User: The target is a YbaB/EbfC DNA-binding family protein from Nocardia.

Target sequence: MIGEQWAQLEAAAHARLGHIRQLSDDLADIRIRHTAAGGSVTVTVDGAANLLDLELSEYISQMSPTEFARTVTDTAAAAARLALARRAALIEEFNGQMNSQR

Starting nanobody: DVQLVESGGGLVQPGGSLRLSCAASGFTVSSGVMGWFRQAPGKEREFIGAIIGSGGYTFYAVSEWGRFTISRDNSKNTLYLQMNSLRPEDTAVYYCAANRRLILSLSGDFNYWGQGTLVTVSS

A model of the two together, with the target as the first chain:
Amino acid sequence: MIGEQWAQLEAAAHARLGHIRQLSDDLADIRIRHTAAGGSVTVTVDGAANLLDLELSEYISQMSPTEFARTVTDTAAAAARLALARRAALIEEFNGQMNSQR
Amino acid sequence: DVQLVESGGGLVQPGGSLRLSCAASGFTVSSGVMGWFRQAPGKEREFIGAIIGSGGYTFYAVSEWGRFTISRDNSKNTLYLQMNSLRPEDTAVYYCAANRRLILSLSGDFNYWGQGTLVTVSS
Repeated sequence: MIGEQWAQLEAAAHARLGHIRQLSDDLADIRIRHTAAGGSVTVTVDGAANLLDLELSEYISQMSPTEFARTVTDTAAAAARLALARRAALIEEFNGQMNSQR
Repeated sequence: DVQLVESGGGLVQPGGSLRLSCAASGFTVSSGVMGWFRQAPGKEREFIGAIIGSGGYTFYAVSEWGRFTISRDNSKNTLYLQMNSLRPEDTAVYYCAANRRLILSLSGDFNYWGQGTLVTVSS
């Protein structure tokens, strides 16, 4: 009887640890690639919204320095919003999994 | 064949200034993307800044505080890094990097790299 209760507690703990590890992996793997300005600017950010890559087309030669800076900033902001949304969705799914395990 | 050769490194006191050069051959400095990276002992390589395309747009890492300026001289096919108000934590090997395409990777995924030049900031 007591041994069965301990085995059930251990199994439940392992399942919760498995969900925690999966969430951690999913968050670490978030990559958002967002393209704007008619295809001329593509930004890649991670799940913490850190800028990783900036890919540009030849079309940027038609931008002023101010327009270039604004366009890159706006594209990065949009990518960051998408990254935060992806984080929130993963956390919400995780919370649902924890609740379903009563 | 593309070669990037950094020069201008050396020993400098805190508060001093230093200008690094990156002479390019087989690559036109006014095309593609050229950038500066540094690697301090025991640390990962760090992006400093880049100059992009024929328009010469500059993009700097957030932490540079306006102390570093990237420029180029198209007639000498050379990229520069002007470093002012140097601190001991700026001690590192400084690398020049280039891509022919307009792809700036802050993680350092560049096609061409120089050999590096050592900058030591010490009293």

Expert: Every structure and effect on binding described here is a prediction model's plausible guess, not a measurement.

User: Numbering each chain sequentially, what does F to Y at position 59 of the nanobody do?

Expert: F59, in CDR2, rests against the target's L51. Computed binding goes down sharply, and the variant has no reliable placement. The added hydroxyl may be costly to bury against a nonpolar surface.

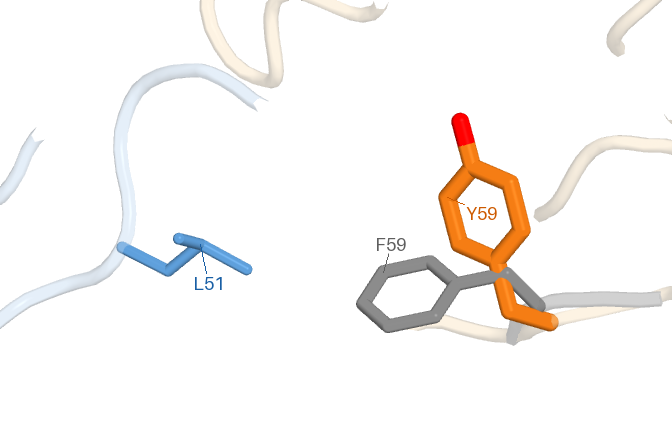
F (gray) to Y (orange) at position 59, overlaid on the earlier pose, with target L51 (blue). Dashes in these pictures mark polar contacts in a single prediction; some don't hold up in repeat predictions, and the text doesn't count them.

User: And Y to Q at position 57?

Expert: Y57, in CDR2, hydrogen-bonds to the target's backbone at I60 and M63 and touches its I60, P65 and F68. The modelled interface improves, making this the best design so far. Glutamine keeps the hydrogen bonds and the F68 contact, perhaps fitting more easily than the ring. Elsewhere, binder F59 gains target V72, while binder L102 loses target I60.

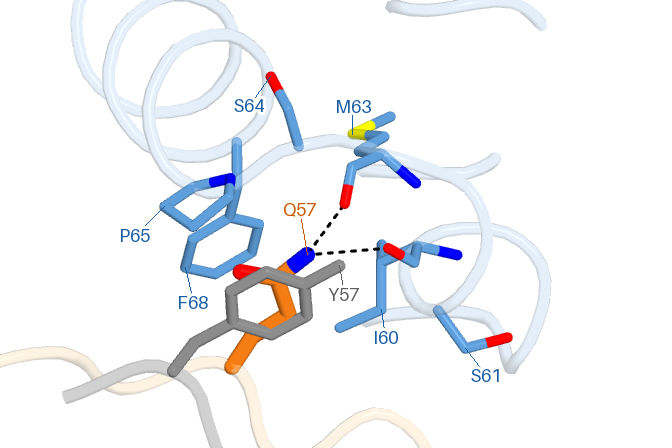
Y to Q at position 57, with target I60, M63, P65 and F68.

User: With Q57 in place, what about S to R at position 54?

Expert: The binder's S54, in CDR2, hydrogen-bonds to target E58. Computed binding is about level, so serine stays. Arginine forms a salt bridge with E58, which may only repay the cost of restraining a long side chain.

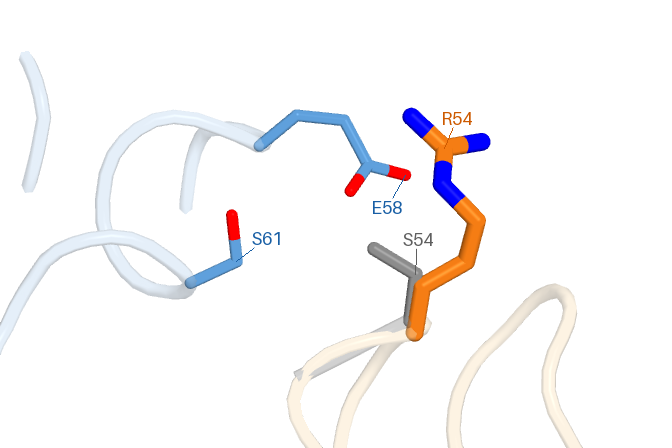
S to R at position 54, with target E58 and S61.

User: How does L to I at position 102 fare?

Expert: L102, in CDR3, pairs backbone to backbone with target L56 and lies against L56, S57 and E58. The variant comes out far behind in the prediction. No dependable binding arrangement emerges; branching next to the backbone possibly spoils the fit against the target's strand.

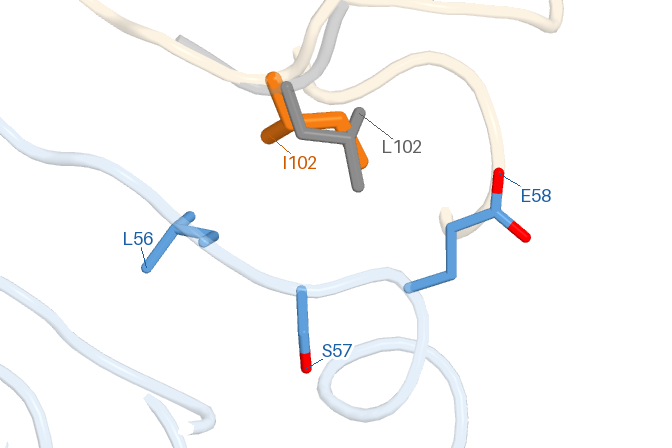
L to I at position 102, with target L56, S57 and E58.

User: What about L to K at position 102?

Expert: This replaces the same leucine along target L56 to E58, and is expected to reduce affinity greatly. The nanobody's placement becomes uncertain. Despite the nearby acid, lysine probably cannot replace leucine's nonpolar packing.

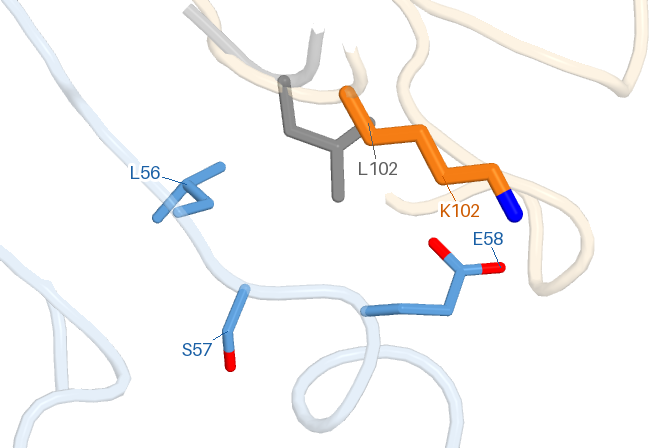
L to K at position 102, overlaid on the earlier pose, with target L56, S57 and E58.

User: And L to W at position 102?

Expert: Compared with leucine on target L56 to E58, computed binding goes down. Tryptophan keeps the backbone bond and those contacts, and also reaches target I60. The contacts don't explain the loss, though the large ring may fit awkwardly.

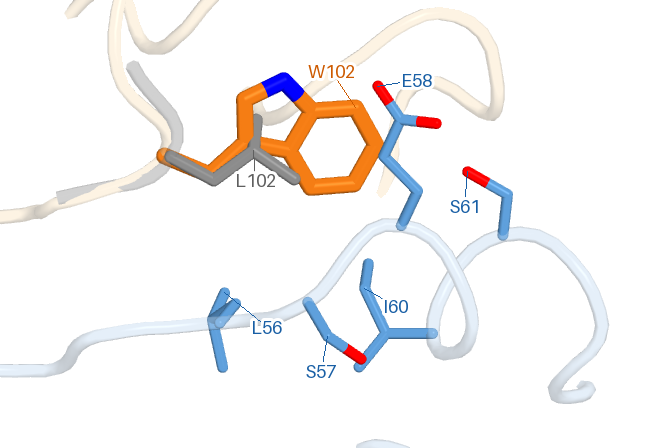
L to W at position 102, with target L56, S57, E58 and I60.

User: What happens with L to K at position 106?

Expert: L106, in CDR3, nestles against target L51 and L52 and shares a backbone hydrogen bond with the latter. The modelled interface deteriorates badly, leaving no convincing docking. A charge is probably unwelcome beside those leucines.

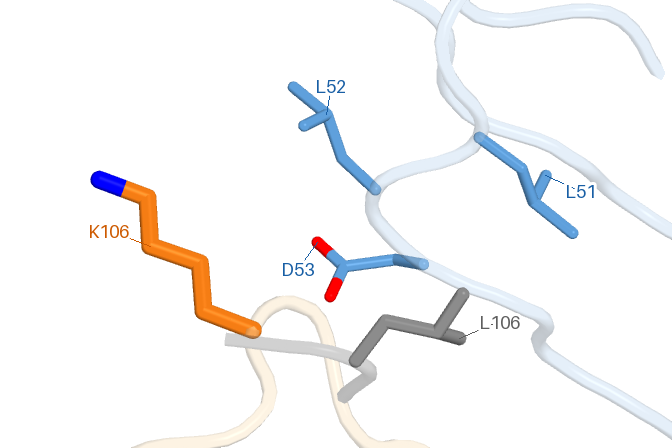
L to K at position 106, overlaid on the earlier pose, with target L51, L52 and D53.

User: And the opposite charge, L to E at position 106?

Expert: The leucine on target L51 and L52 is again replaced. Computed binding falls steeply, and the complex cannot be placed with confidence. With both charges disfavored, the likely cause is lost hydrophobic contact.

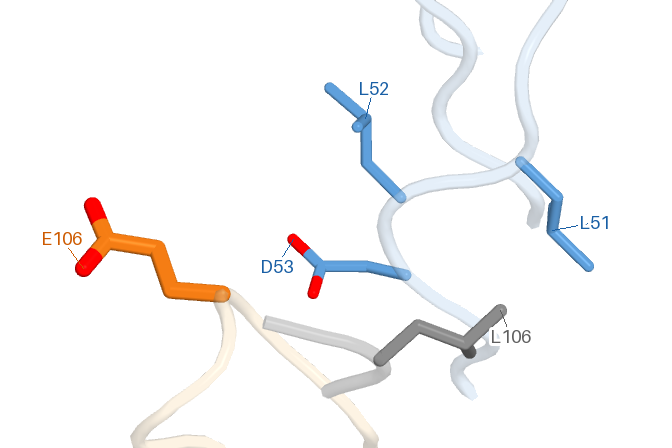
L to E at position 106, overlaid on the earlier pose, with target L51, L52 and D53.

User: What does I to R at position 103 do?

Expert: I103, in CDR3, leans on target E55. The mutation is expected to enhance affinity and joins Q57 in the best design so far. Arginine lies against target D53 and forms a salt bridge with it, while binder S105 loses its hydrogen bond to D53. A positive charge plausibly suits this acidic side of the strand.

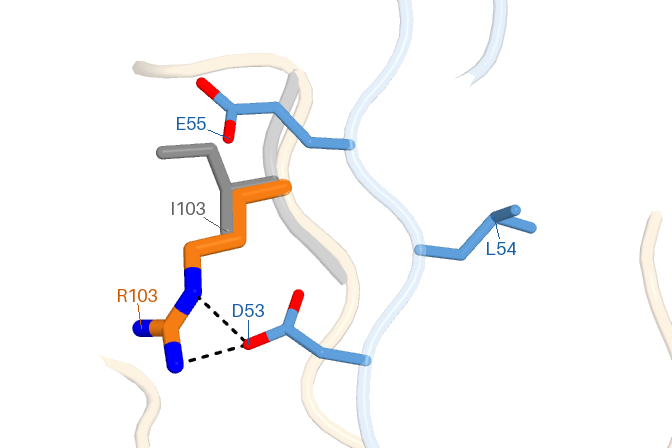
I to R at position 103, with target D53, L54 and E55.

User: How about Q to V at position 57?

Expert: Q57 bonds to the target's backbone at I60 and M63, and now touches its I60 and F68. Valine comes out behind in the prediction. Only the F68 contact remains, so the hydrogen bonds, which valine's side chain cannot make, probably matter.

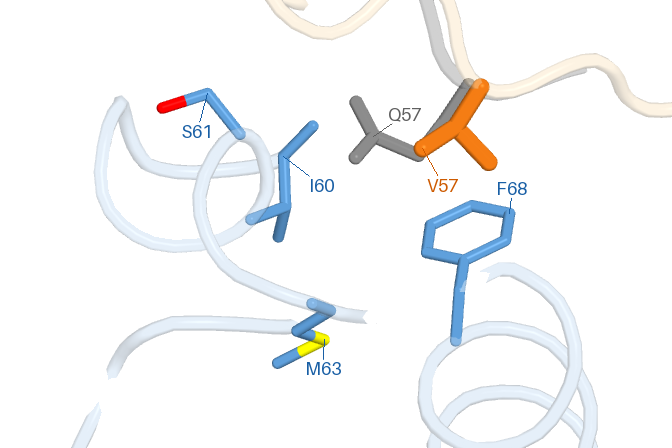
Q to V at position 57, with target I60, M63 and F68.

User: And S to K at position 105?

Expert: S105, in CDR3, only grazes target L52 and D53. The modelled interface deteriorates. Lysine settles against D53 and binder R103 gains target E55, which doesn't explain the decline. The two positive side chains might compete for the same acid.

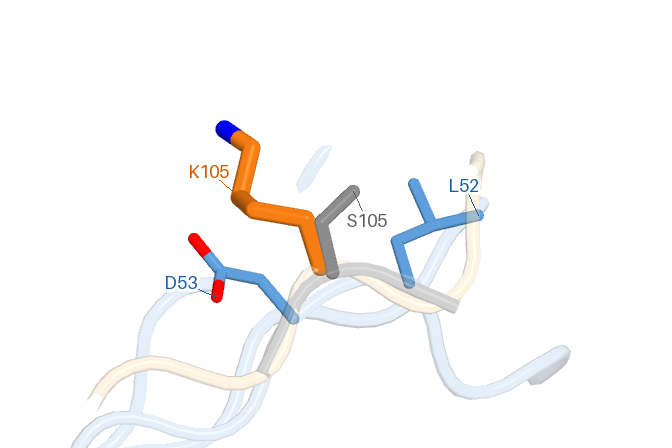
S to K at position 105, with target L52 and D53.

User: What about F to Q at position 59?

Expert: F59 now sits among target L51, L54 and V72. Computed binding drops a long way, with no trustworthy pose. As with tyrosine, a polar group seems ill suited to this hydrophobic patch.

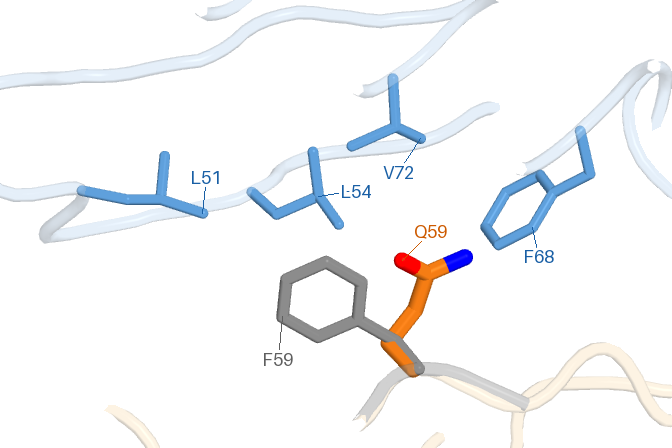
F to Q at position 59, overlaid on the earlier pose, with target L51, L54, F68 and V72.

User: How does L to H at position 102 compare?

Expert: L102 still runs along target L56 to E58. Histidine is expected to reduce affinity substantially. No clear binding mode appears, perhaps because a flat, polar ring matches neither leucine's shape nor its oiliness.

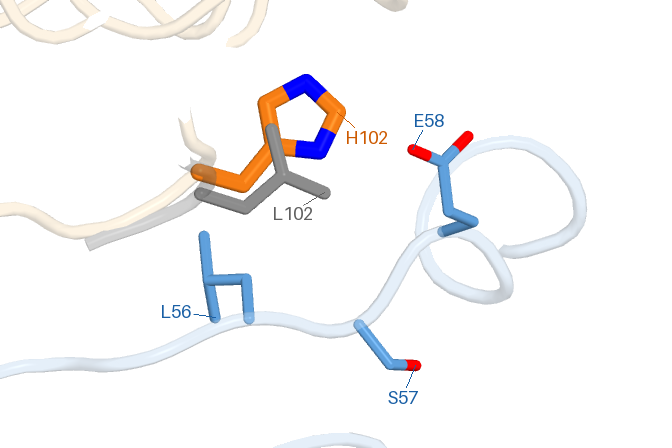
L to H at position 102, with target L56, S57 and E58.

User: And S to Y at position 54?

Expert: This exchanges the serine that hydrogen-bonds to target E58. The variant lands far behind in the prediction, and its docking is uncertain. A rigid ring may be hard to accommodate here.

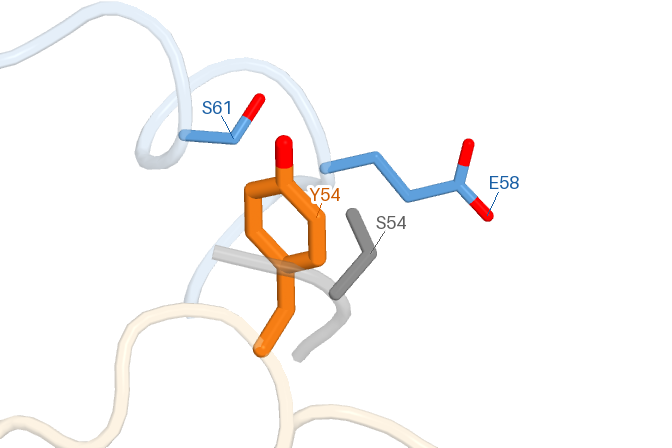
S to Y at position 54, with target E58 and S61.

User: What happens with L to R at position 106?

Expert: L106 still contacts target L51 and L52. Computed binding goes down heavily. Arginine keeps the backbone bond and packing with L52 but trades L51 for target N50. Binder R103 shifts its packing from target D53 to E55, and binder S105 regains its bond to D53. Putting a charge on the leucine patch is again the likely problem.

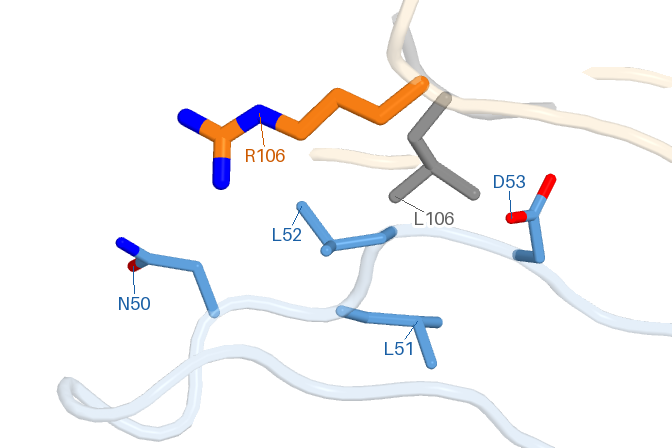
L to R at position 106, with target N50, L51, L52 and D53.

User: What about S to W at position 54?

Expert: S54 supplies a hydrogen bond to target E58. With tryptophan, the modelled interface deteriorates severely. The ring finds no lasting contact, binder I52 loses target I60, and binder L102 loses target S57, suggesting that its bulk disturbs neighboring packing.

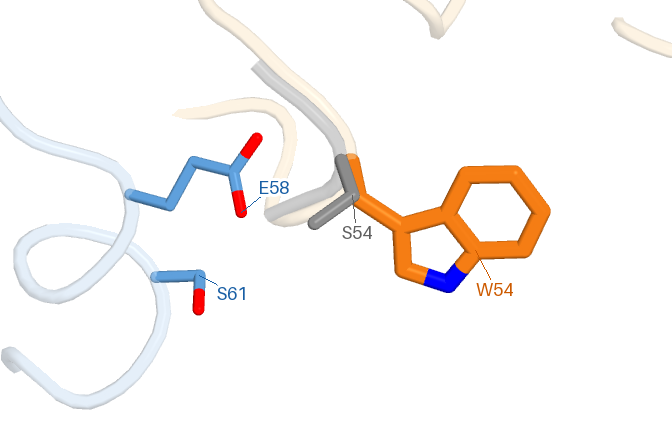
S to W at position 54, with target E58 and S61.

User: And L to V at position 104?

Expert: L104, in CDR3, touches target L54 and pairs with its backbone. Valine comes out ahead in the prediction and is kept. The backbone bond survives without the packing, and binder R103 gains target E55. Valine's preference for an extended backbone may help the strands pair.

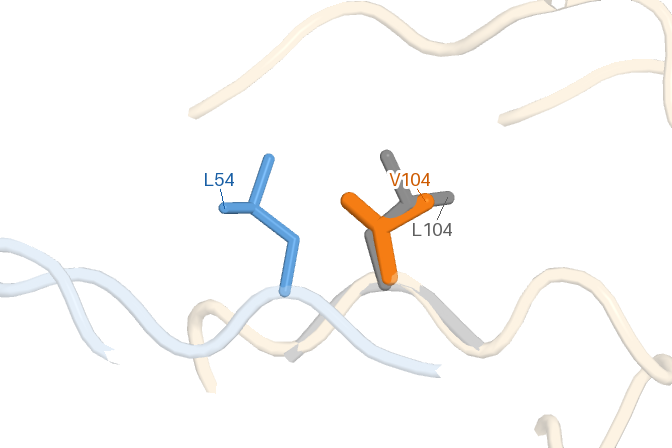
L to V at position 104, with target L54.

User: Which design is best overall?

Expert: It carries Q57, R103 and V104: DVQLVESGGGLVQPGGSLRLSCAASGFTVSSGVMGWFRQAPGKEREFIGAIIGSGGQTFYAVSEWGRFTISRDNSKNTLYLQMNSLRPEDTAVYYCAANRRLRVSLSGDFNYWGQGTLVTVSS

Its computed binding is far above the starting design's, though the modelled interface is only moderately confident.

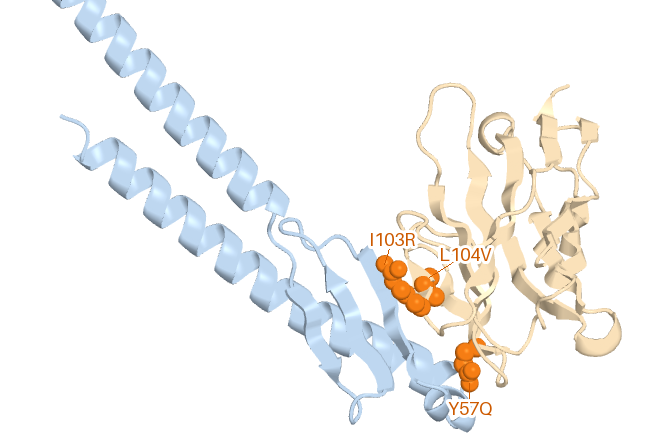
The final complex, with the target pale blue, the nanobody pale orange and the mutated side chains as orange spheres.

User: What does this target want from a binder?

Expert: The predictions favor a CDR3 that pairs with the target's strand, with backbone bonds from binder positions 102, 104 and 106 to target L56, L54 and L52 respectively. They prefer leucine at 102 and 106, compact valine at 104, and arginine at 103 facing the target's acidic D53 and E55.

In CDR2, they favor phenylalanine at 59 on target L51, L54 and V72, and glutamine at 57 bonding to the target's backbone at I60 and M63. Binder position 54 suits a polar partner for target E58, with serine and arginine about equal. Binder I52 rests on target L56 and I60, but no variant tests it.

On the binder, the predictions argue against charges at 106, polar groups at 59, large rings at 54, valine at 57 and lysine at 105. Position 102 appears especially particular about shape, since even isoleucine is expected to reduce affinity sharply.